A nanobody against a helix-turn-helix protein from Propionispira

The surface covered by this nanobody is a patch of helices and loops on a helix-turn-helix protein from Propionispira, shown here as what may be a single domain. Leucines, phenylalanines and a valine give it a nonpolar character, alongside a histidine, a lysine and several acidic residues.

Target sequence: MLFFIWEGDILDILNTRFKNIREKLHLSQKDLGNELGLSNSGISNIEKGIRSVTDKHIKLLSAVFNVNETWLRTGIGEMFIEPDDSAIEQLAKTYNLDKFDQQLLLTYLELPKSDRAILKKYILNLSAKISAPTSSTD

Starting nanobody: QVQLQESGGGLVQPGGSLRLSCAASGSSISGNYVGWYRQAPGKQREPVAISLSVDTLLYAEPVKGRFTISRDNAQNKVYLQMNSLKPEDTAVYYCWLMNLKTLESSWGQGTQVTVSS

Computed backbone of the complex, before any changes:
Amino acid sequence: MLFFIWEGDILDILNTRFKNIREKLHLSQKDLGNELGLSNSGISNIEKGIRSVTDKHIKLLSAVFNVNETWLRTGIGEMFIEPDDSAIEQLAKTYNLDKFDQQLLLTYLELPKSDRAILKKYILNLSAKISAPTSSTD
Amino acid sequence: QVQLQESGGGLVQPGGSLRLSCAASGSSISGNYVGWYRQAPGKQREPVAISLSVDTLLYAEPVKGRFTISRDNAQNKVYLQMNSLKPEDTAVYYCWLMNLKTLESSWGQGTQVTVSS
């Protein structure tokens, strides 16, 4: 127990997780520095624990490499957030959309803008008729 | 399990162009990182271009403005368009895929690109 806690704390600190990102991407310290706007020595000092990983570094890693901020700060979760190669997949995860829902949204989004406008007008007209039985018929 | 097969390498004169292709099987490139690395004789393998997604592309400084990475998620292919080639670009070029859930990298066997007058 104590040996595991000691080894875990040493091996799983923020600066170590910062280094692991670079190693998993097969980047040199110079390569990573170029992407983050840091010198090679700036990266080296962070990885050695001489400099702290700052909030700005974490935000940059998230923005540039899609790093999971919660994982970087805590070690919990996956190192990278799944990239959004399809906006519909991200919506499906957020709102628990099934395959029918996803296809419905895709079909709507693939319509020309003019056809979507026609569909919107139809829906608004239907809604007005349901909500106000004596509404003017235009 | 994951297999990456490069094509399109060869001998080209300085200033010429080549287009590398990489066909992936055994894993989808969609939702994963893909890219191109290269290794010149006597040097370590280095990144050339990485596609984090369709829209998020990273390039090594020596190739910016000359090389373009692209991906076709539907056909499960990765491309590298190499323009204005220089002798310094001579290397074996490797296709790369990293599974974002397992963090395991897969590599192709490489394709030789030689830029010589």

Residues are numbered sequentially along each chain, without an antibody numbering scheme. Binding has not been measured; every structure and outcome here comes from a computational prediction. Each step makes two replacements in the reference, the best design so far, which at first is the starting nanobody.

Step 1. L100V and L103M, both in CDR3, bring a large predicted loss. In the reference, both leucines rest on target F80, and L103 also meets target K24 and M79. The variant cannot be placed reliably, so its contacts are unknown. Since valine and methionine are also nonpolar, shape and reach probably matter here. Neither replacement is kept.

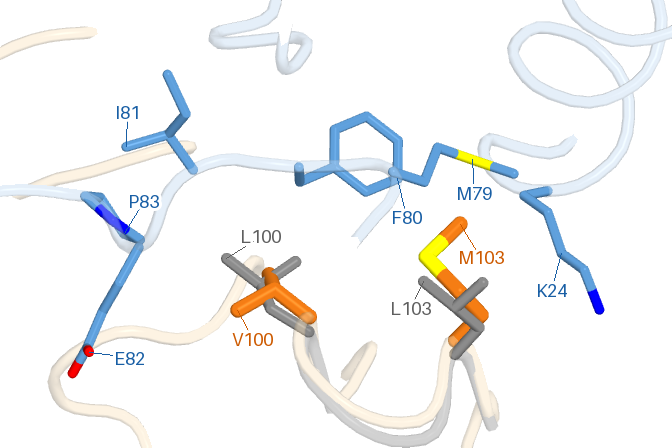
L100V and L103M near target K24, M79 and F80, with old side chains in gray, new ones in orange and target residues in blue. Each close-up shows one of several predicted models, with close polar atoms joined by dashes; the text follows the consensus of the predictions, so the two can differ.

Step 2. With Y33S in CDR1 and K101N in CDR3, predicted affinity decreases sharply. Binder Y33 lies against target L25 and F80 and hydrogen-bonds to the backbone of target F65, whereas K101 only grazes target E78 and E82. No dependable pose emerges. Removing the tyrosine is the likelier cause, as serine can neither fill its space nor reach as far. The reference stands.

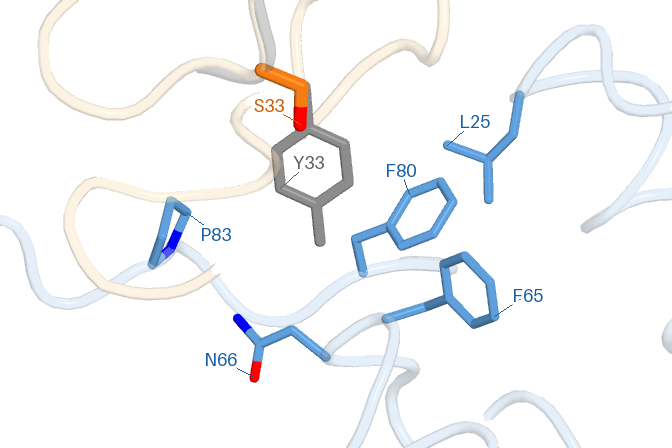
Y33S beside target L25, F65 and F80.

Step 3. The CDR3 pair L100F and L103R is predicted to bind worse and is dropped. A bulky ring and a positive charge take the place of the leucines on target F80. Arginine may be unwelcome beside target K24, but the variant's position is too uncertain to confirm this.

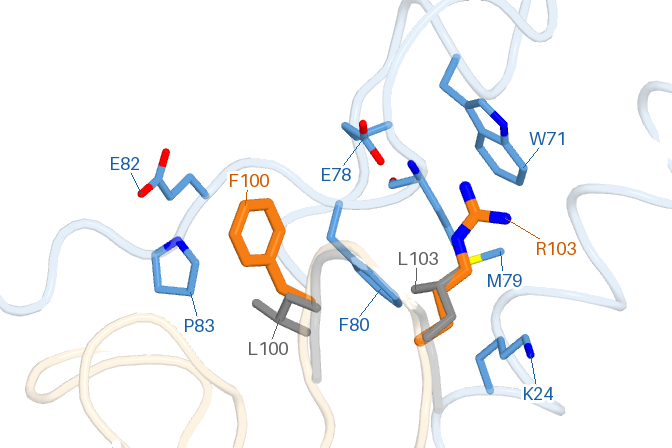
L100F and L103R with target K24, M79 and F80.

Step 4. After S53D and L58F in CDR2, the modelled interface deteriorates badly. In the reference, which is retained, S53 touches target P83, and L58 sits against target V64 and F65. Aspartate might be repelled by target D84 and D85, or the rigid phenyl ring might fit poorly. Without a credible pose, the two explanations cannot be separated.

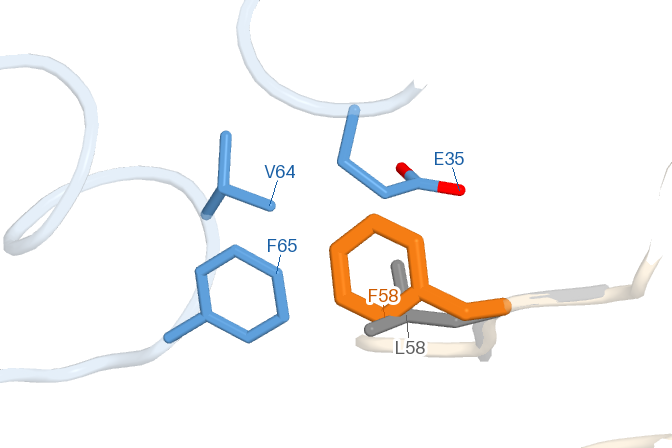
L58F next to target E35, V64 and F65.

Step 5. S30Y and Y33V in CDR1 give a large predicted loss and are discarded. Binder S30 only brushes target D85, so it has little contact to lose, although tyrosine could crowd the site. Valine at 33 stays nonpolar but lacks the ring and hydroxyl suited to target L25, F80 and F65. The new contacts are unresolved.

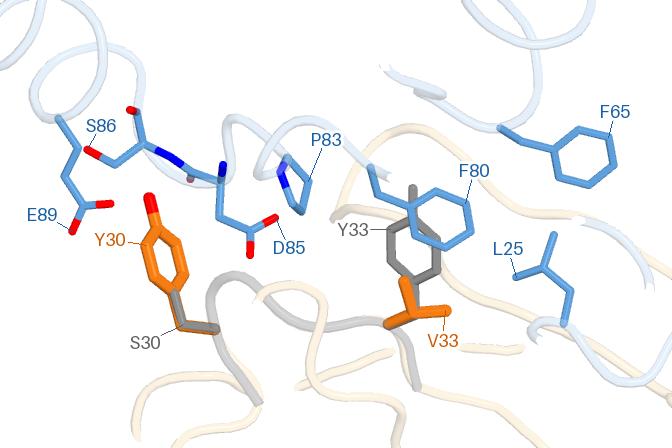
S30Y and Y33V among target L25, F65, F80 and D85.

Step 6. Combining V54W in CDR2 with S105Y in CDR3 decreases predicted affinity steeply. Binder V54 hydrogen-bonds to target D85 through its backbone, which tryptophan could in principle still do, and S105 hydrogen-bonds to target H26. Both new side chains are much larger, so crowding may explain why the variant finds no settled position. The reference is unchanged.

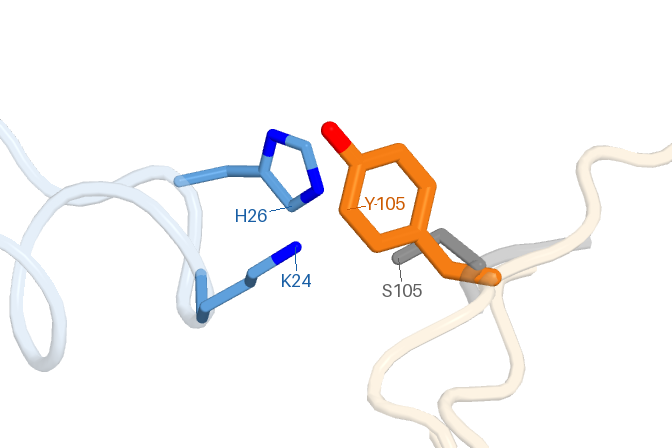
S105Y beside target K24 and H26.

Step 7. A variant with Y33I in CDR1 and L52F in CDR2 is predicted to bind far worse and is set aside. Both original residues engage target F65, Y33 by a hydrogen bond to its backbone and L52 by nonpolar contact. Isoleucine cannot supply that bond, and phenylalanine needs more room than leucine. Either could matter, and no trustworthy pose decides between them.

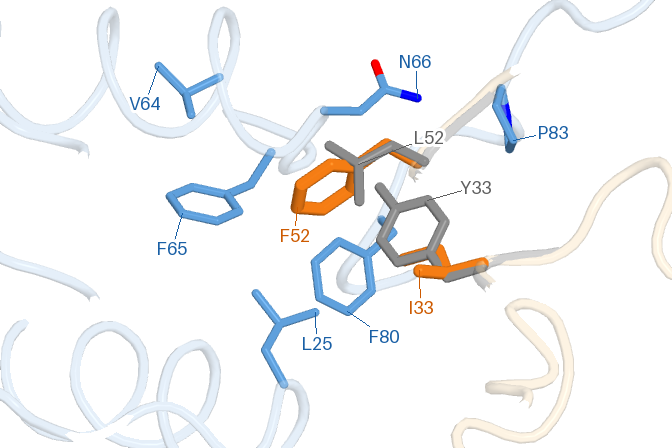
Y33I and L52F around target L25, V64, F65 and F80.

Step 8. With G31P in CDR1 and W96Y in CDR3, the modelled interface deteriorates severely. Binder G31 skims target E82, P83 and D85, while W96 leans on target H26. Proline restricts the backbone and tyrosine offers a smaller aromatic face, either of which might account for the lack of a defined complex. Neither is carried forward.

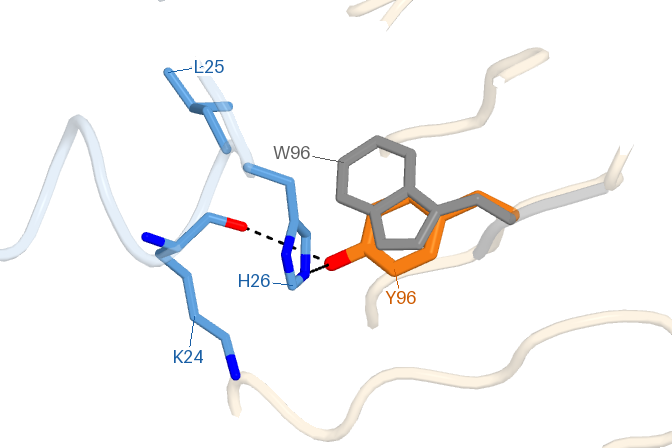
W96Y with target K24, L25 and H26.

Step 9. N32T in CDR1 and I50Y in CDR2 produce a predicted loss, leaving the reference in place. Binder N32 has no persistent contact with the target, and I50 only just reaches target L25 and L27. These sparse contacts do not explain the result, and the variant's placement is uncertain.

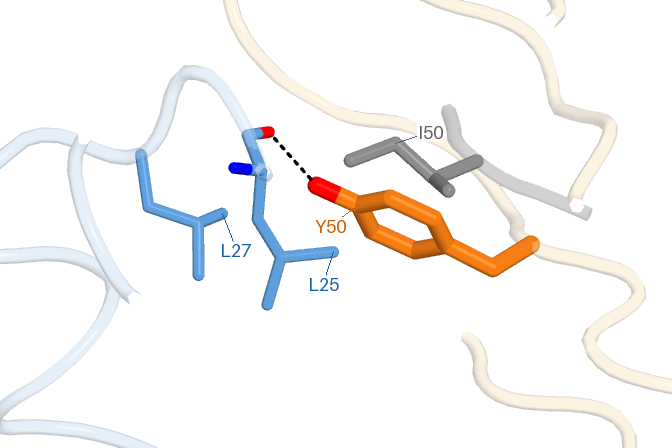
I50Y facing target L25 and L27.

Step 10. When CDR1 takes G31L and Y33W, predicted affinity decreases greatly, and the pair is rejected. Tryptophan keeps an aromatic surface for target L25 and F80, but it is wider than tyrosine and has no hydroxyl. Leucine adds bulk near target P83. With no reliable pose, this only hints that an aromatic ring at 33 is not enough.

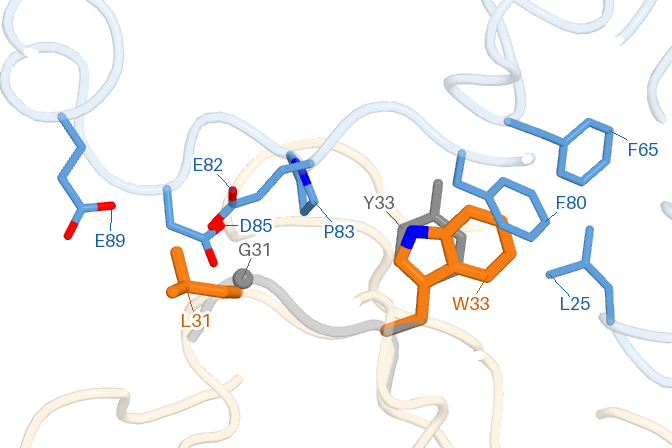
G31L and Y33W near target L25, F65, F80 and P83.

Step 11. Y33N in CDR1 and L58P in CDR2 lead to a heavy predicted loss. Asparagine can hydrogen-bond but cannot cover target L25 and F80 as a ring does. Proline removes the leucine that meets target V64 and F65 and may distort the binder's backbone. The model cannot position this variant with confidence, and the reference stays.

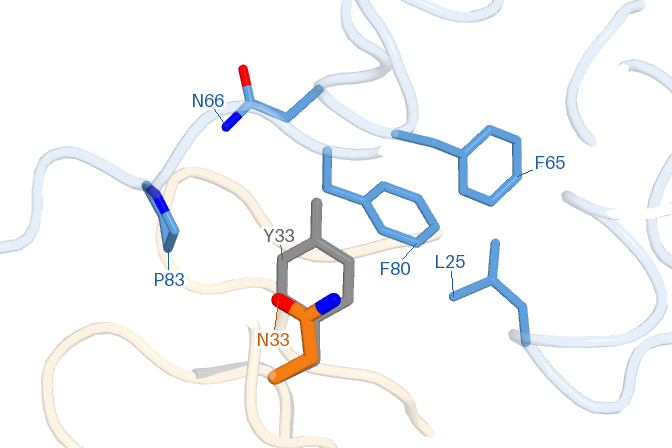
Y33N alongside target L25, F65 and F80.

Step 12. The CDR1 combination of G31K and Y33I is predicted to bind far worse and is not kept. Lysine might seem suited to target E82 and D85, which G31 lightly touches, yet no convincing complex forms. Every variant lacking Y33 has fared very poorly, whatever its partner replacement, which suggests that this tyrosine is an anchor.

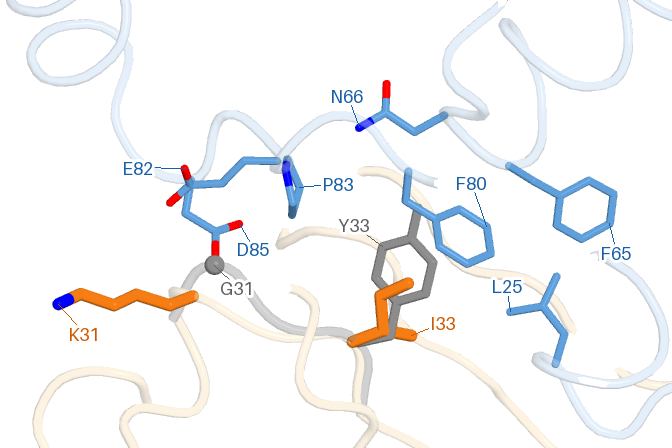
G31K and Y33I with target L25, F65, F80, E82 and D85.

Step 13. Under S30I in CDR1 and L52A in CDR2, the modelled interface deteriorates sharply, and the reference holds. Alanine removes most of the side chain that rests on target F65, while isoleucine puts a nonpolar group near target D85. Lost packing is a plausible cause, though the variant's own contacts cannot be read.

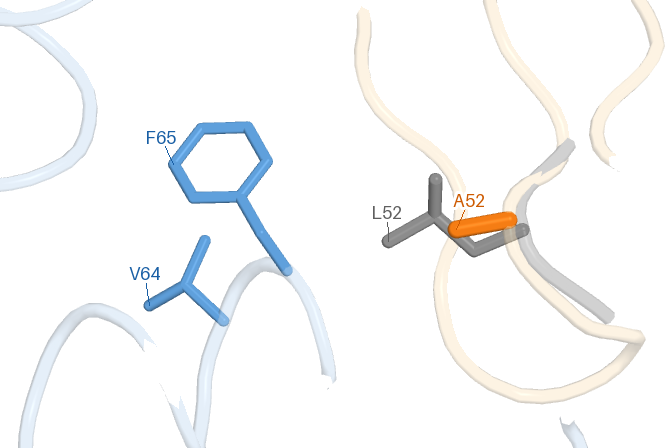
L52A opposite target V64 and F65.

Step 14. With I50M and L58I in CDR2, predicted affinity increases. Where I50 made only glancing contact with target L25 and L27, M50 settles against L27, and I58 keeps leucine's contacts with target V64 and F65. The longer, flexible methionine may close a nonpolar gap, although its effect is not isolated. Both replacements enter the reference.

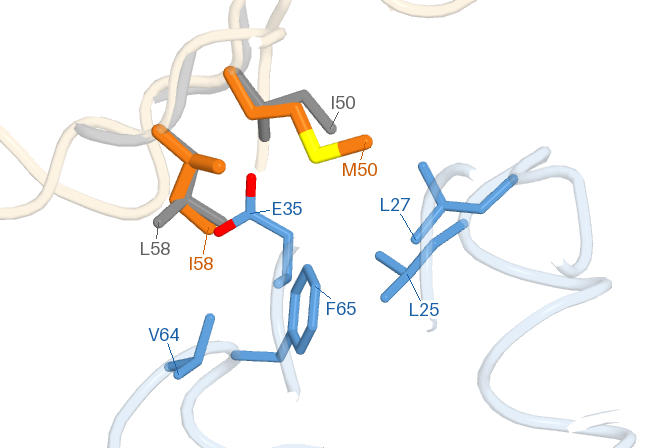
I50M and L58I beside target L25, L27, V64 and F65.

Step 15. I58L in CDR2 and S105K in CDR3 cause a large predicted loss. In the reference, I58 contacts target V64 and F65, and S105 both touches and hydrogen-bonds to target H26. The variant has no clear binding position. Because leucine at 58 was accommodated in the starting design, suspicion falls on the long, charged lysine. Both replacements are dropped.

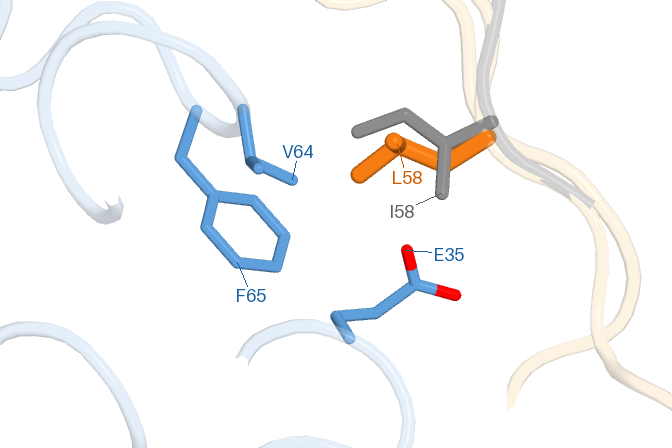
I58L near target E35, V64 and F65.

Step 16. Carrying L52F in CDR2 and L103Y in CDR3, the nanobody is predicted to bind far worse. Binder L52 lies on target F65, and L103 on target K24, M79 and F80. Flat, larger rings may fit these sites less well than branched leucines, although no firm pose shows a clash. The leucines remain.

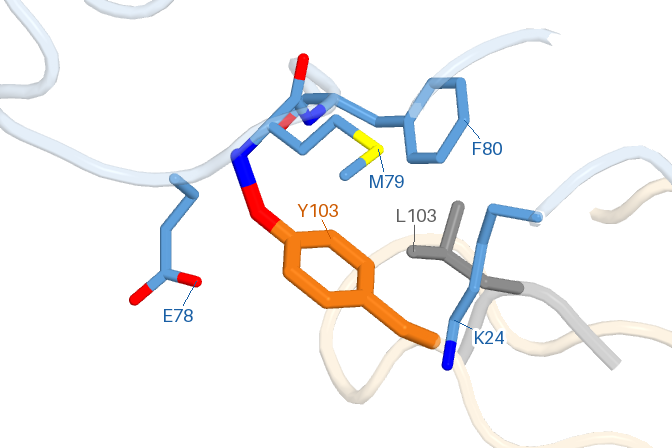
L103Y among target K24, M79 and F80.

Step 17. After S30R in CDR1 and S105T in CDR3, predicted affinity decreases steeply, and neither is adopted. Binder S30 grazes target D85 and E110, whose charges should suit arginine, and threonine retains a hydroxyl for target H26. The old contacts thus offer no ready explanation, and the new ones are undetermined. Added bulk at either site is one possibility.

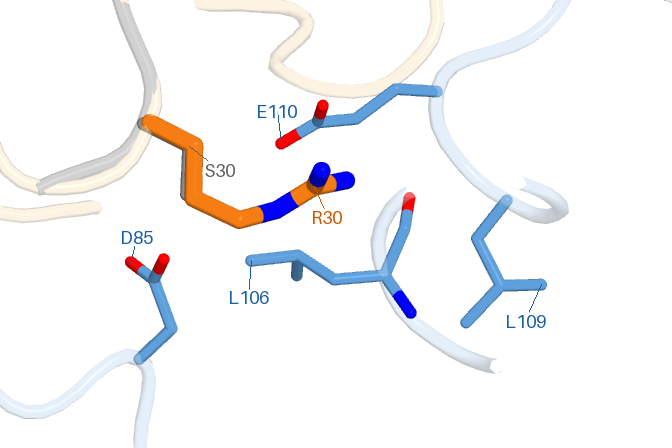
S30R with target D85, L106 and E110.

Step 18. With S30T in CDR1 and I58Y in CDR2, the modelled interface improves. Binder T30 rests against target D85 and L106, where serine only brushed D85 and E110. Binder Y58 keeps the contact with target F65, gives up V64 and reaches L27 and E35. Elsewhere, binder K64 gains a salt bridge to target E35, though binder E61 brings a like charge near it, and binder S105 loses its packing on target H26 while keeping the hydrogen bond. Both new side chains combine nonpolar surface with a hydroxyl, which may suit these partly acidic sites. Both are kept, and neither can be credited alone.

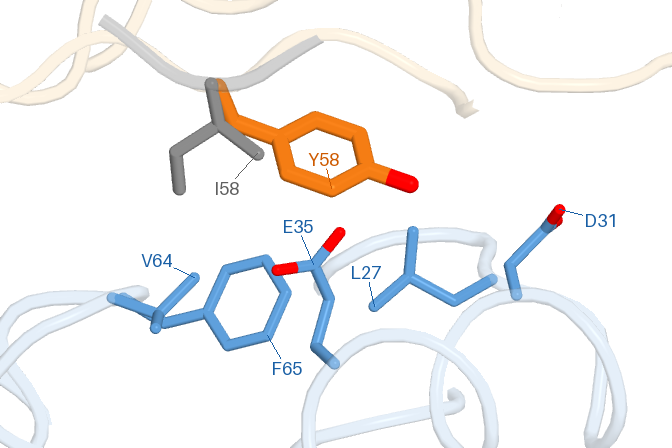
I58Y next to target L27, E35, V64 and F65.

The best design overall carries S30T, I50M and L58Y relative to the start. It is predicted to bind far better than the starting nanobody, and its interface is modelled with moderate confidence.

Final nanobody: QVQLQESGGGLVQPGGSLRLSCAASGSSITGNYVGWYRQAPGKQREPVAMSLSVDTLYYAEPVKGRFTISRDNAQNKVYLQMNSLKPEDTAVYYCWLMNLKTLESSWGQGTQVTVSS

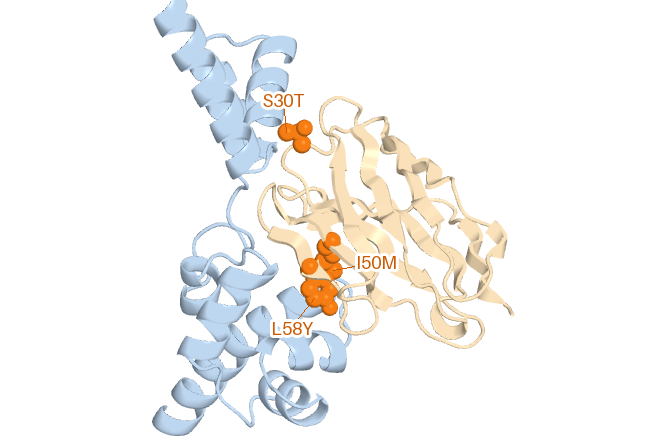
The whole final complex, with the target in pale blue, the binder in pale orange and the side chains that differ from the start as orange spheres.

The predictions favor a binder that covers the target's nonpolar residues with closely fitted side chains. Binder position 33 appears to need tyrosine, which joins packing on target L25 and F80 to a hydrogen bond with the F65 backbone. Leucine is favored at binder 52, against target F65, and at 100 and 103, which join binder M98 around target F80. Target H26 is held by binder Y37, W96 and W107, with a small serine at 105 supplying a hydrogen bond. Binder R71 and K64 form salt bridges with target D85 and E35, respectively, though neither position was varied.

The predicted gains come with extended contact around this core: a flexible methionine at binder 50 for target L25 and L27, tyrosine at 58 for target L27, E35 and F65, and a compact threonine at 30 for target D85 and L106. Because replacements always came in pairs, the cautions for single positions are inferences. On the binder, the predictions argue against replacing Y33, resizing the contact leucines, enlarging G31 or S105, or putting a large side chain at 30. They also give no support to adding a positive charge merely because acidic target residues lie nearby.